# Exploring a nanobody interface with FbpA

The surface this nanobody covers on Fur-regulated basic protein FbpA, from Clostridium, consists of two helical stretches and the loop between them. It is largely hydrophobic, interrupted by a few polar side chains. All structures and binding effects here are computed predictions, not experimental findings.

Target sequence, possibly one domain of the protein: MSIMELNKRDLRHINKNLKYLMEQTTQQYKELNIPLSEKDYILLENAMLKALKNIKIKNKQKYTPKKYRH

Starting nanobody: QVQLVESGGGLVQAGGSLRLSCAASGYLSDIFAMGWYRQAPGKERELVAGIYWYSGSTYYADSVKGRFTISRDNAKNTVYLQMNSLKPEDTAVYYCAASDVSPVGTLYWGQGTQVTVSS

Structure prediction before any mutation:
Amino acid sequence: MSIMELNKRDLRHINKNLKYLMEQTTQQYKELNIPLSEKDYILLENAMLKALKNIKIKNKQKYTPKKYRH
Amino acid sequence: QVQLVESGGGLVQAGGSLRLSCAASGYLSDIFAMGWYRQAPGKERELVAGIYWYSGSTYYADSVKGRFTISRDNAKNTVYLQMNSLKPEDTAVYYCAASDVSPVGTLYWGQGTQVTVSS
């Protein structure tokens, strides 16, 4: 159902942003001596991916001007 | 905007116990980890304990293992630090920290609560 709201270009941009944010976050955790297991890394990556998708979807809905009429 | 509010600090004799609490308030949907750091005068801030929100996995500094226990209340976005067998070396300002899952990787800090352990 909702997959129709994110196209291939959207997913490509999301994946690039995800890679960058994961690198920044894991570096921050290292500096703070927060241990990050493979299990928790995957959980963080999934949560961040979900957040990025939600923001992209909201932005597309908010900035769809031809549906704003009447 | 997220605010972390610590409580439970105070003065205690060596061998005693204290329980710290830290509640996250404001709009919070995406906490990933919460924990405690401490800083004694003239020293760098150091990790004490933390907990991953999704997995429930806990982690501790070697200096507190077996004496301190971190726990959480998921519904209240609150963590607790039970500190037993306290030593004068545990004297510090204890700070709550939270890591949020957001596109900017936001980390939040509380104002700190003083823990003083007298011999």

Numbering runs sequentially along each chain, without an antibody numbering scheme. Initially, the binder's CDR1 loop rests on target Leu43 and Leu44, CDR2 lies around Pro35 and Asp40, and CDR3 reaches from Tyr29 to Ile55. Framework residues meet target Leu32 and Asn33. Each candidate adds substitutions to the running best, beginning with this design.

## 1. F32Y/S55M/Y59M

With F32Y/S55M/Y59M on the binder, predicted affinity falls far below the running best. Binder Phe32 normally packs against target Leu43 and Leu44, Ser55 hydrogen-bonds to Asp40, and Tyr59 covers Ile34 and Pro35. The variant has no reliable placement. Methionine cannot reproduce serine's hydroxyl bond, but any of the three changes could be responsible.

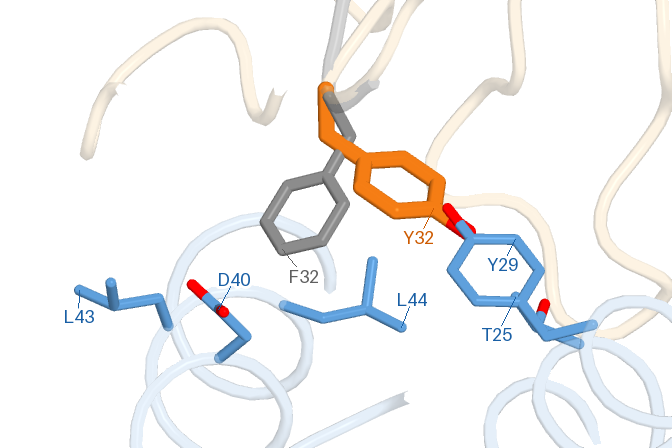
F32Y on the earlier pose, with the old side chain gray, the new one orange, and target residues, including Leu43 and Leu44, blue. Throughout, dashed lines are the polar contacts of just the one model drawn; the text counts only contacts that most of the models share.

## 2. Y52R/S57Y

In the Y52R/S57Y variant, the modelled hold on the target is much weaker, and the pose is uncertain. Arginine replaces binder Tyr52, which packs against target Tyr29, Leu36 and Asp40 and hydrogen-bonds to the Pro35 backbone. A flexible cation may fit this surface poorly, while tyrosine may crowd the spot where binder Ser57 grazes Asp40.

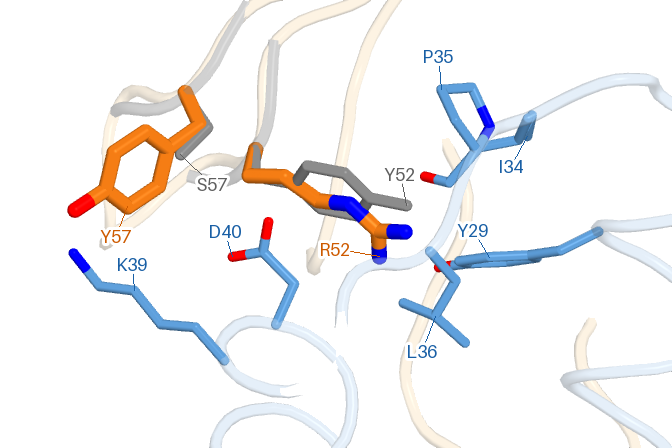
Y52R/S57Y on the earlier pose, near target Tyr29, Pro35, Leu36 and Asp40.

## 3. Y54F/S99L

The Y54F/S99L binder is a much weaker predicted hit than the running best. Binder Phe54 fails to keep tyrosine's contact with target Ala47. In CDR3, Leu99 packs against target Tyr29, Leu32 and Ile34, but lacks serine's hydrogen bond to Tyr29. Extra hydrophobic contact apparently does not cover these losses.

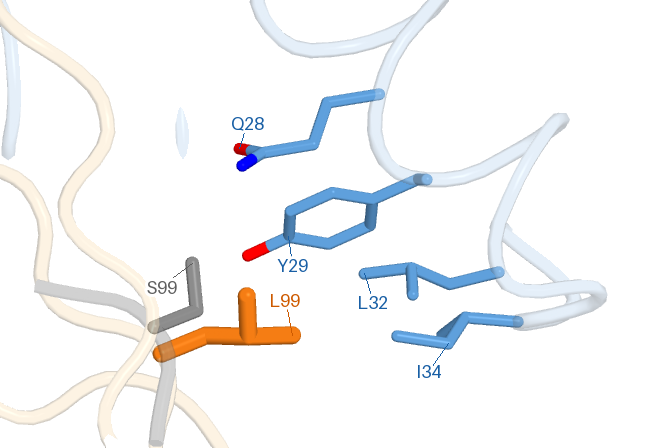
S99L beside target Tyr29, Leu32 and Ile34.

## 4. Y52N/S99I

Placed in the running best, Y52N/S99I is predicted to be strongly unfavorable to binding. No dependable pose emerges. The binder loses both the Tyr52 ring and the Ser99 hydroxyl, so target Tyr29 plausibly loses a packing partner and a hydrogen bond at once.

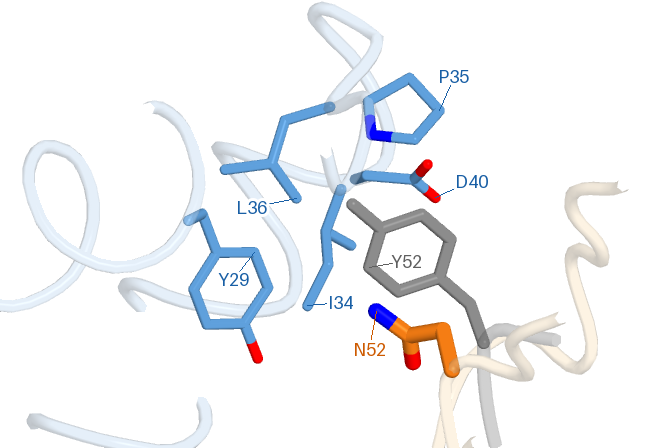
Y52N near target Tyr29, Pro35, Leu36 and Asp40.

## 5. S55R/Y59V

With S55R/Y59V, computed affinity drops sharply, and the binder cannot be placed with confidence. Arginine could in principle pair with target Asp40, but may be too long for the space binder Ser55 occupies. Valine also offers less surface than Tyr59 to target Ile34 and Pro35.

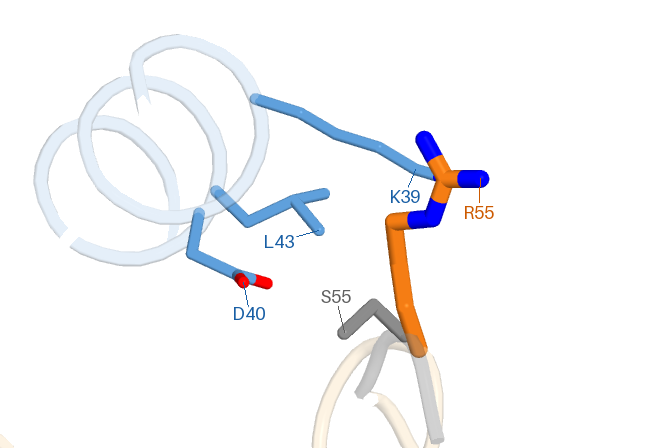
S55R on the earlier pose, near target Lys39, Asp40 and Leu43.

## 6. L28T/A33F/G105N

In the L28T/A33F/G105N variant, the predicted hold is stronger. Binder Ala33 only brushes target Tyr29, whereas Phe33 packs on Ile34. Binder Gly105 skims target Gln28, whereas Asn105 packs against Thr25 and hydrogen-bonds to it. Binder position 28 has no steady contact either way.

Nearby, binder Phe32 gains target Leu36 and Asp40, and Leu47 gains Ile34, while Tyr52 and Tyr59 give up some packing. Filling two underused positions with suitable chemistry probably helps, though the contributions cannot be separated. All three substitutions enter the running best.

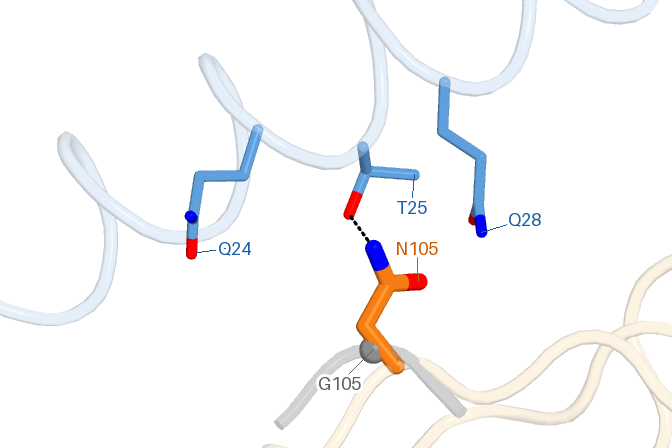
G105N beside target Gln24, Thr25 and Gln28.

## 7. S55G/Y59L/S99D

The S55G/Y59L/S99D binder is predicted to be a far weaker hit, with no trustworthy pose. It gives up the binder serines that bond to target Asp40 and Tyr29, and the ring over Pro35. Glycine adds no bulk, so crowding cannot be a general explanation at position 55; the missing hydroxyl is a likelier common thread.

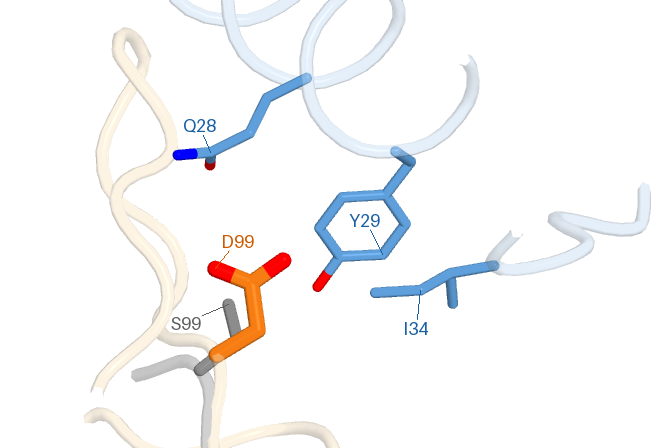
S99D on the earlier pose, near target Gln28, Tyr29 and Ile34.

## 8. Y52F/N105P

Y52F/N105P appears inconsequential for predicted binding, and the running best stays. Binder Phe52 loses the hydrogen bond to the target's Pro35 backbone, but keeps Ile34 and Asp40 and adds Leu36. Binder Pro105 trades the bond to target Thr25 for packing on Leu21, and Trp109 gains target Leu32. New packing may offset the lost hydrogen bonds.

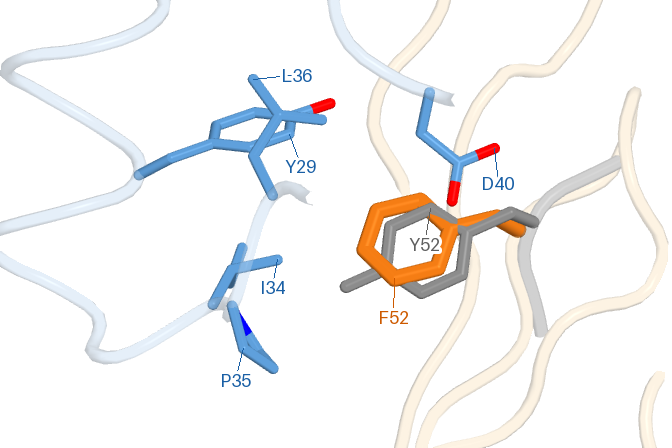
Y52F among target Ile34, Pro35, Leu36 and Asp40.

## 9. S55N/P103R

With S55N/P103R, predicted affinity is greatly reduced and the pose is unresolved. Asparagine can donate hydrogen bonds, but may not meet target Asp40 with serine's geometry. Arginine replaces binder Pro103, putting charge where a compact nonpolar ring rests on target Ile55.

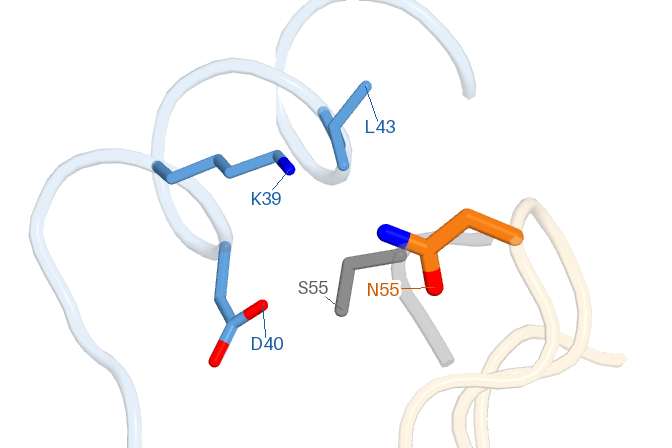
S55N near target Lys39, Asp40 and Leu43.

## 10. S57K/P103M

In the S57K/P103M variant, the computed hold is far weaker, without a convincing pose. Lysine at binder position 57 might seem to suit nearby target Asp40, and methionine at 103 to suit Ile55. Both are long and flexible, however, and losing proline may loosen CDR3.

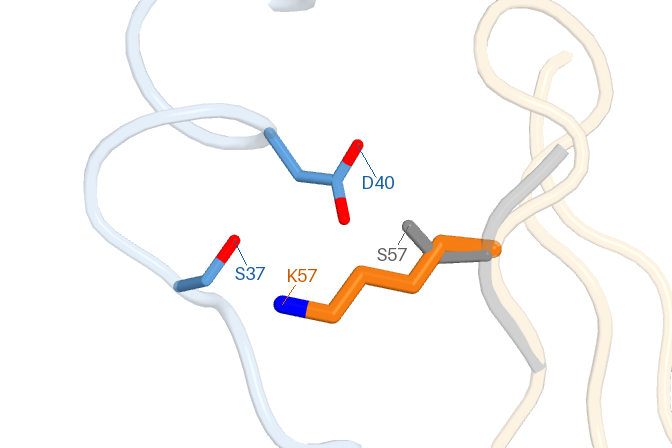
S57K on the earlier pose, near target Ser37 and Asp40.

## 11. S99E/S102W

The S99E/S102W binder is a weaker predicted hit. Binder Glu99 still packs on target Tyr29 but loses the hydrogen bond. Where binder Ser102 only grazes target Met48, Trp102 reaches Leu21, Leu52 and Ile55.

The rest of CDR3 shifts: Pro103 leaves target Ile55, Val104 finds Met48, and Asn105 exchanges Thr25 for Gln24 and a backbone hydrogen bond with Gln28. The large ring seems to displace existing contacts as it adds its own.

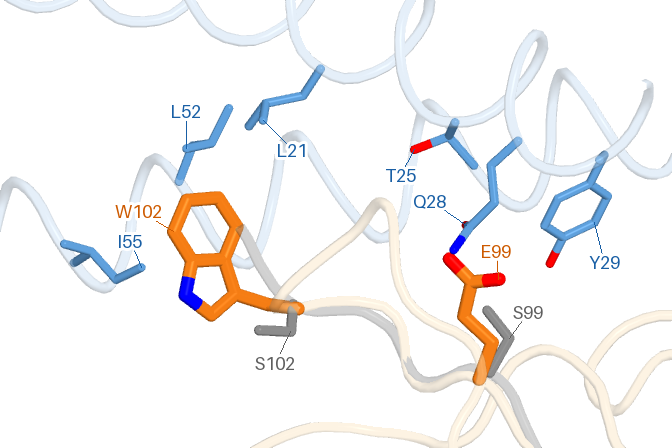
S99E/S102W with target Leu21, Tyr29, Leu52 and Ile55.

## 12. S55F/S57N

In the running best, S55F/S57N is predicted to be very unfavorable, leaving no credible pose. Both of the binder's serines beside target Asp40 grow larger. Phenylalanine cannot donate the bond that Ser55 makes, which may leave the carboxylate covered without a polar partner.

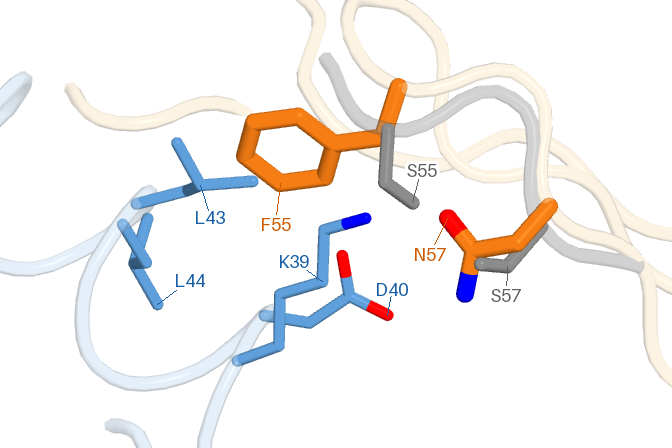
S55F/S57N on the earlier pose, near target Lys39, Asp40, Leu43 and Leu44.

## 13. Y54E/D100V

With Y54E/D100V, predicted affinity rises above the running best. Binder Tyr54 packs on target Leu43 and Ala47, while Glu54 keeps only Leu43. Binder position 100 makes no steady contact as either residue, so the direct contacts do not explain the gain.

The effect may be indirect: binder Tyr52 regains target Tyr29 and Leu36, and Ser57 now hydrogen-bonds to Asp40, while Phe32 withdraws from those three residues. Both substitutions are carried forward.

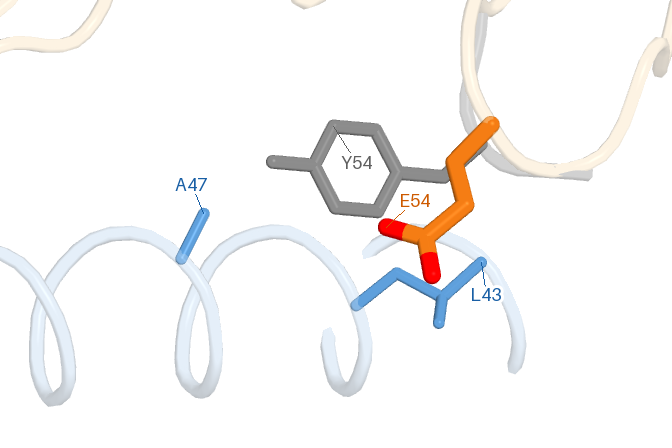
Y54E beside target Leu43 and Ala47.

## 14. S55D/L107I

In the S55D/L107I variant, the predicted hold is much weaker, and the binder sits differently. Binder Asp55 forms a salt bridge with target Lys50 in place of serine's bond to Asp40, perhaps because the two carboxylates repel. Binder Ile107 leaves target Leu32, packing on Tyr29 and making a backbone hydrogen bond with Gln28. These new contacts belong to a different pose, rather than adding to the old one.

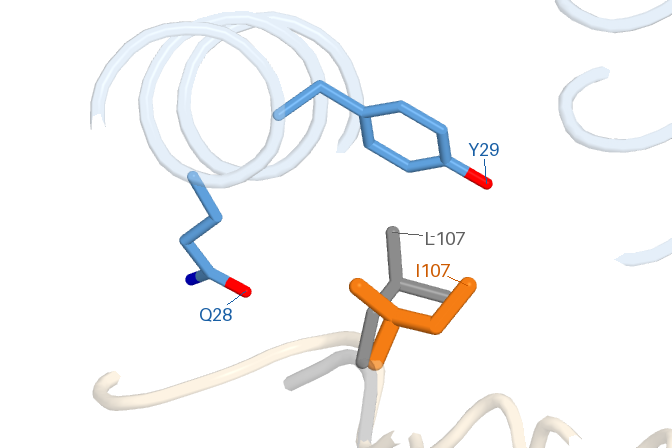
L107I near target Gln28 and Tyr29, with the old binder laid onto the new pose.

## 15. Y52F/V101F/P103N

The Y52F/V101F/P103N binder is a far weaker hit in the model. Binder Phe52 again lacks the bond to target Pro35. Phe101 extends valine's packing on target Leu44 and Met48 to Ala47 and Ala51, but Asn103 abandons proline's contacts with Leu21, Ala51, Leu52 and Ile55. Binder Ser57 and Asn105 also lose their hydrogen bonds.

Since Y52F is tolerated in candidate 8, albeit in another background, suspicion falls mainly on the CDR3 substitutions.

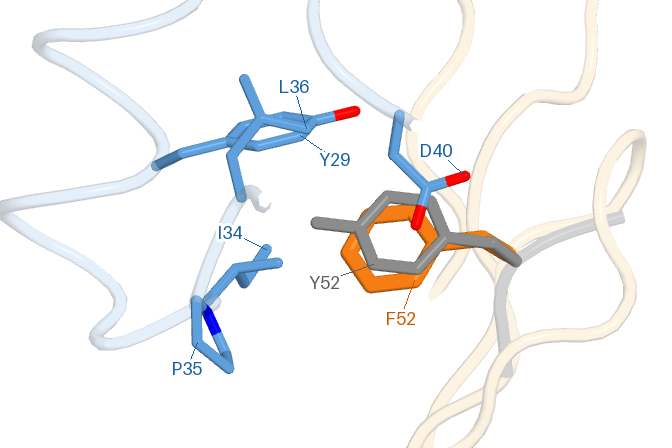
Y52F with target Tyr29, Ile34, Pro35, Leu36 and Asp40.

## 16. N105L/L107A

N105L/L107A looks unfavorable to predicted binding. Binder Asn105, which in the running best packs on target Thr25 and hydrogen-bonds to Gln28, becomes a leucine packing only on Gln24. Binder Ala107 seems too short to cover target Leu32 as leucine does. Binder Val101 gains target Ala47, but Pro103 loses Ala51.

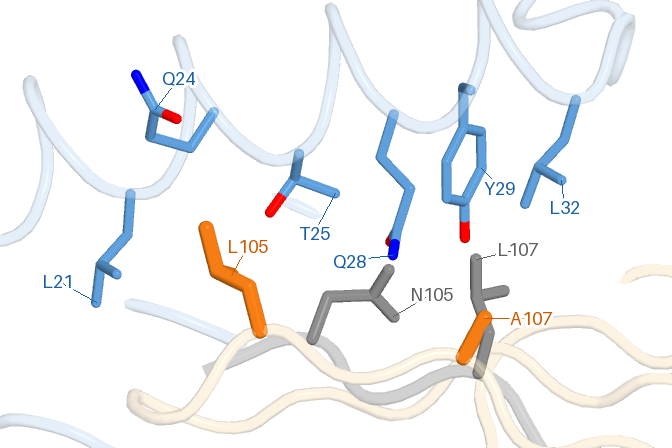
N105L/L107A near target Gln24, Thr25, Gln28 and Leu32.

## 17. S55K/N105S

With S55K/N105S, computed affinity falls steeply. Despite its positive charge, binder Lys55 packs on target Leu43 instead of bonding to Asp40, and Ser105 keeps none of asparagine's contacts. Binder Tyr52 also loses target Tyr29, Glu54 loses Leu43, and Ser57 loses its bond to Asp40, suggesting a disturbance across CDR2.

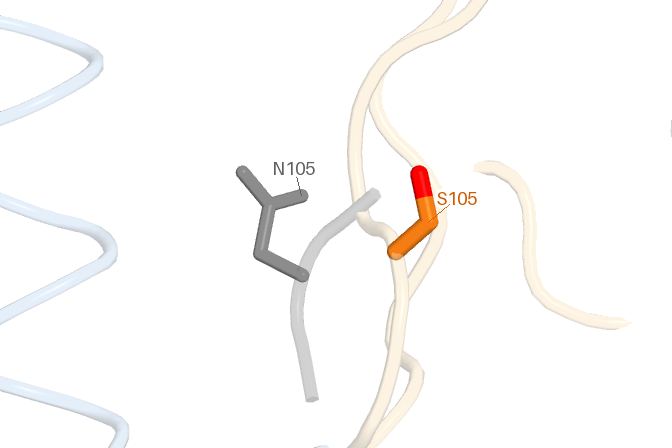
N105S, with the old binder laid onto the new pose and no target residue close enough to draw.

## What this target wants from a binder

The best design overall is candidate 13, carrying L28T/A33F/Y54E/D100V/G105N. Its predicted binding is far better than that of the starting nanobody, and its interface is modelled with confidence.

Final sequence: QVQLVESGGGLVQAGGSLRLSCAASGYTSDIFFMGWYRQAPGKERELVAGIYWESGSTYYADSVKGRFTISRDNAKNTVYLQMNSLKPEDTAVYYCAASVVSPVNTLYWGQGTQVTVSS

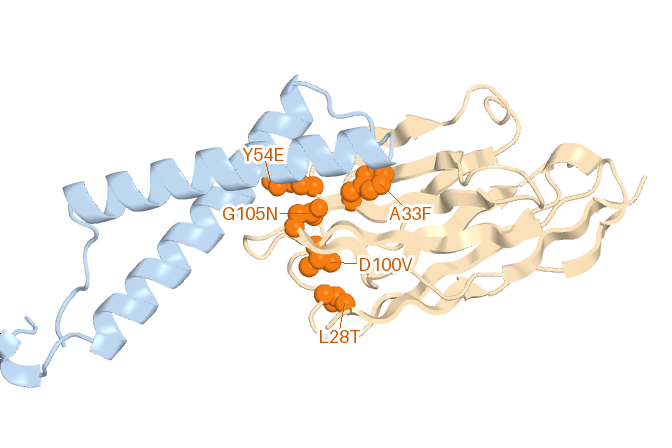
The final complex, with the target pale blue, the binder pale orange, and side chains that differ from the start as orange spheres.

The predictions favor small hydroxyl side chains at the polar sites: binder Ser55 and Ser57 for target Asp40, and binder Ser99 for target Tyr29. Every candidate replacing one of these serines fares worse, although each also carries other substitutions.

Around them, the predictions favor aromatic rings: binder Phe32 on target Leu43 and Leu44, Phe33 on Ile34, Tyr52 on Tyr29 and Leu36, and Tyr59 on Pro35. The ring at binder position 52 seems more important than its hydroxyl, whereas position 54 can accept glutamate.

In CDR3, compact nonpolar residues are preferred, with Val101 on target Leu44 and Met48, and Pro103 against Leu21, Ala51, Leu52 and Ile55. Binder Leu107 covers target Leu32, helped by framework Tyr37 and Trp109. Binder Asn105 suits target Thr25 and Gln28, though proline is tolerated there alongside Y52F.

The predictions argue against placing long cations or another carboxylate beside target Asp40, replacing binder Pro103, or adding bulk at the expense of the existing hydrogen bonds to target Tyr29 and Asp40.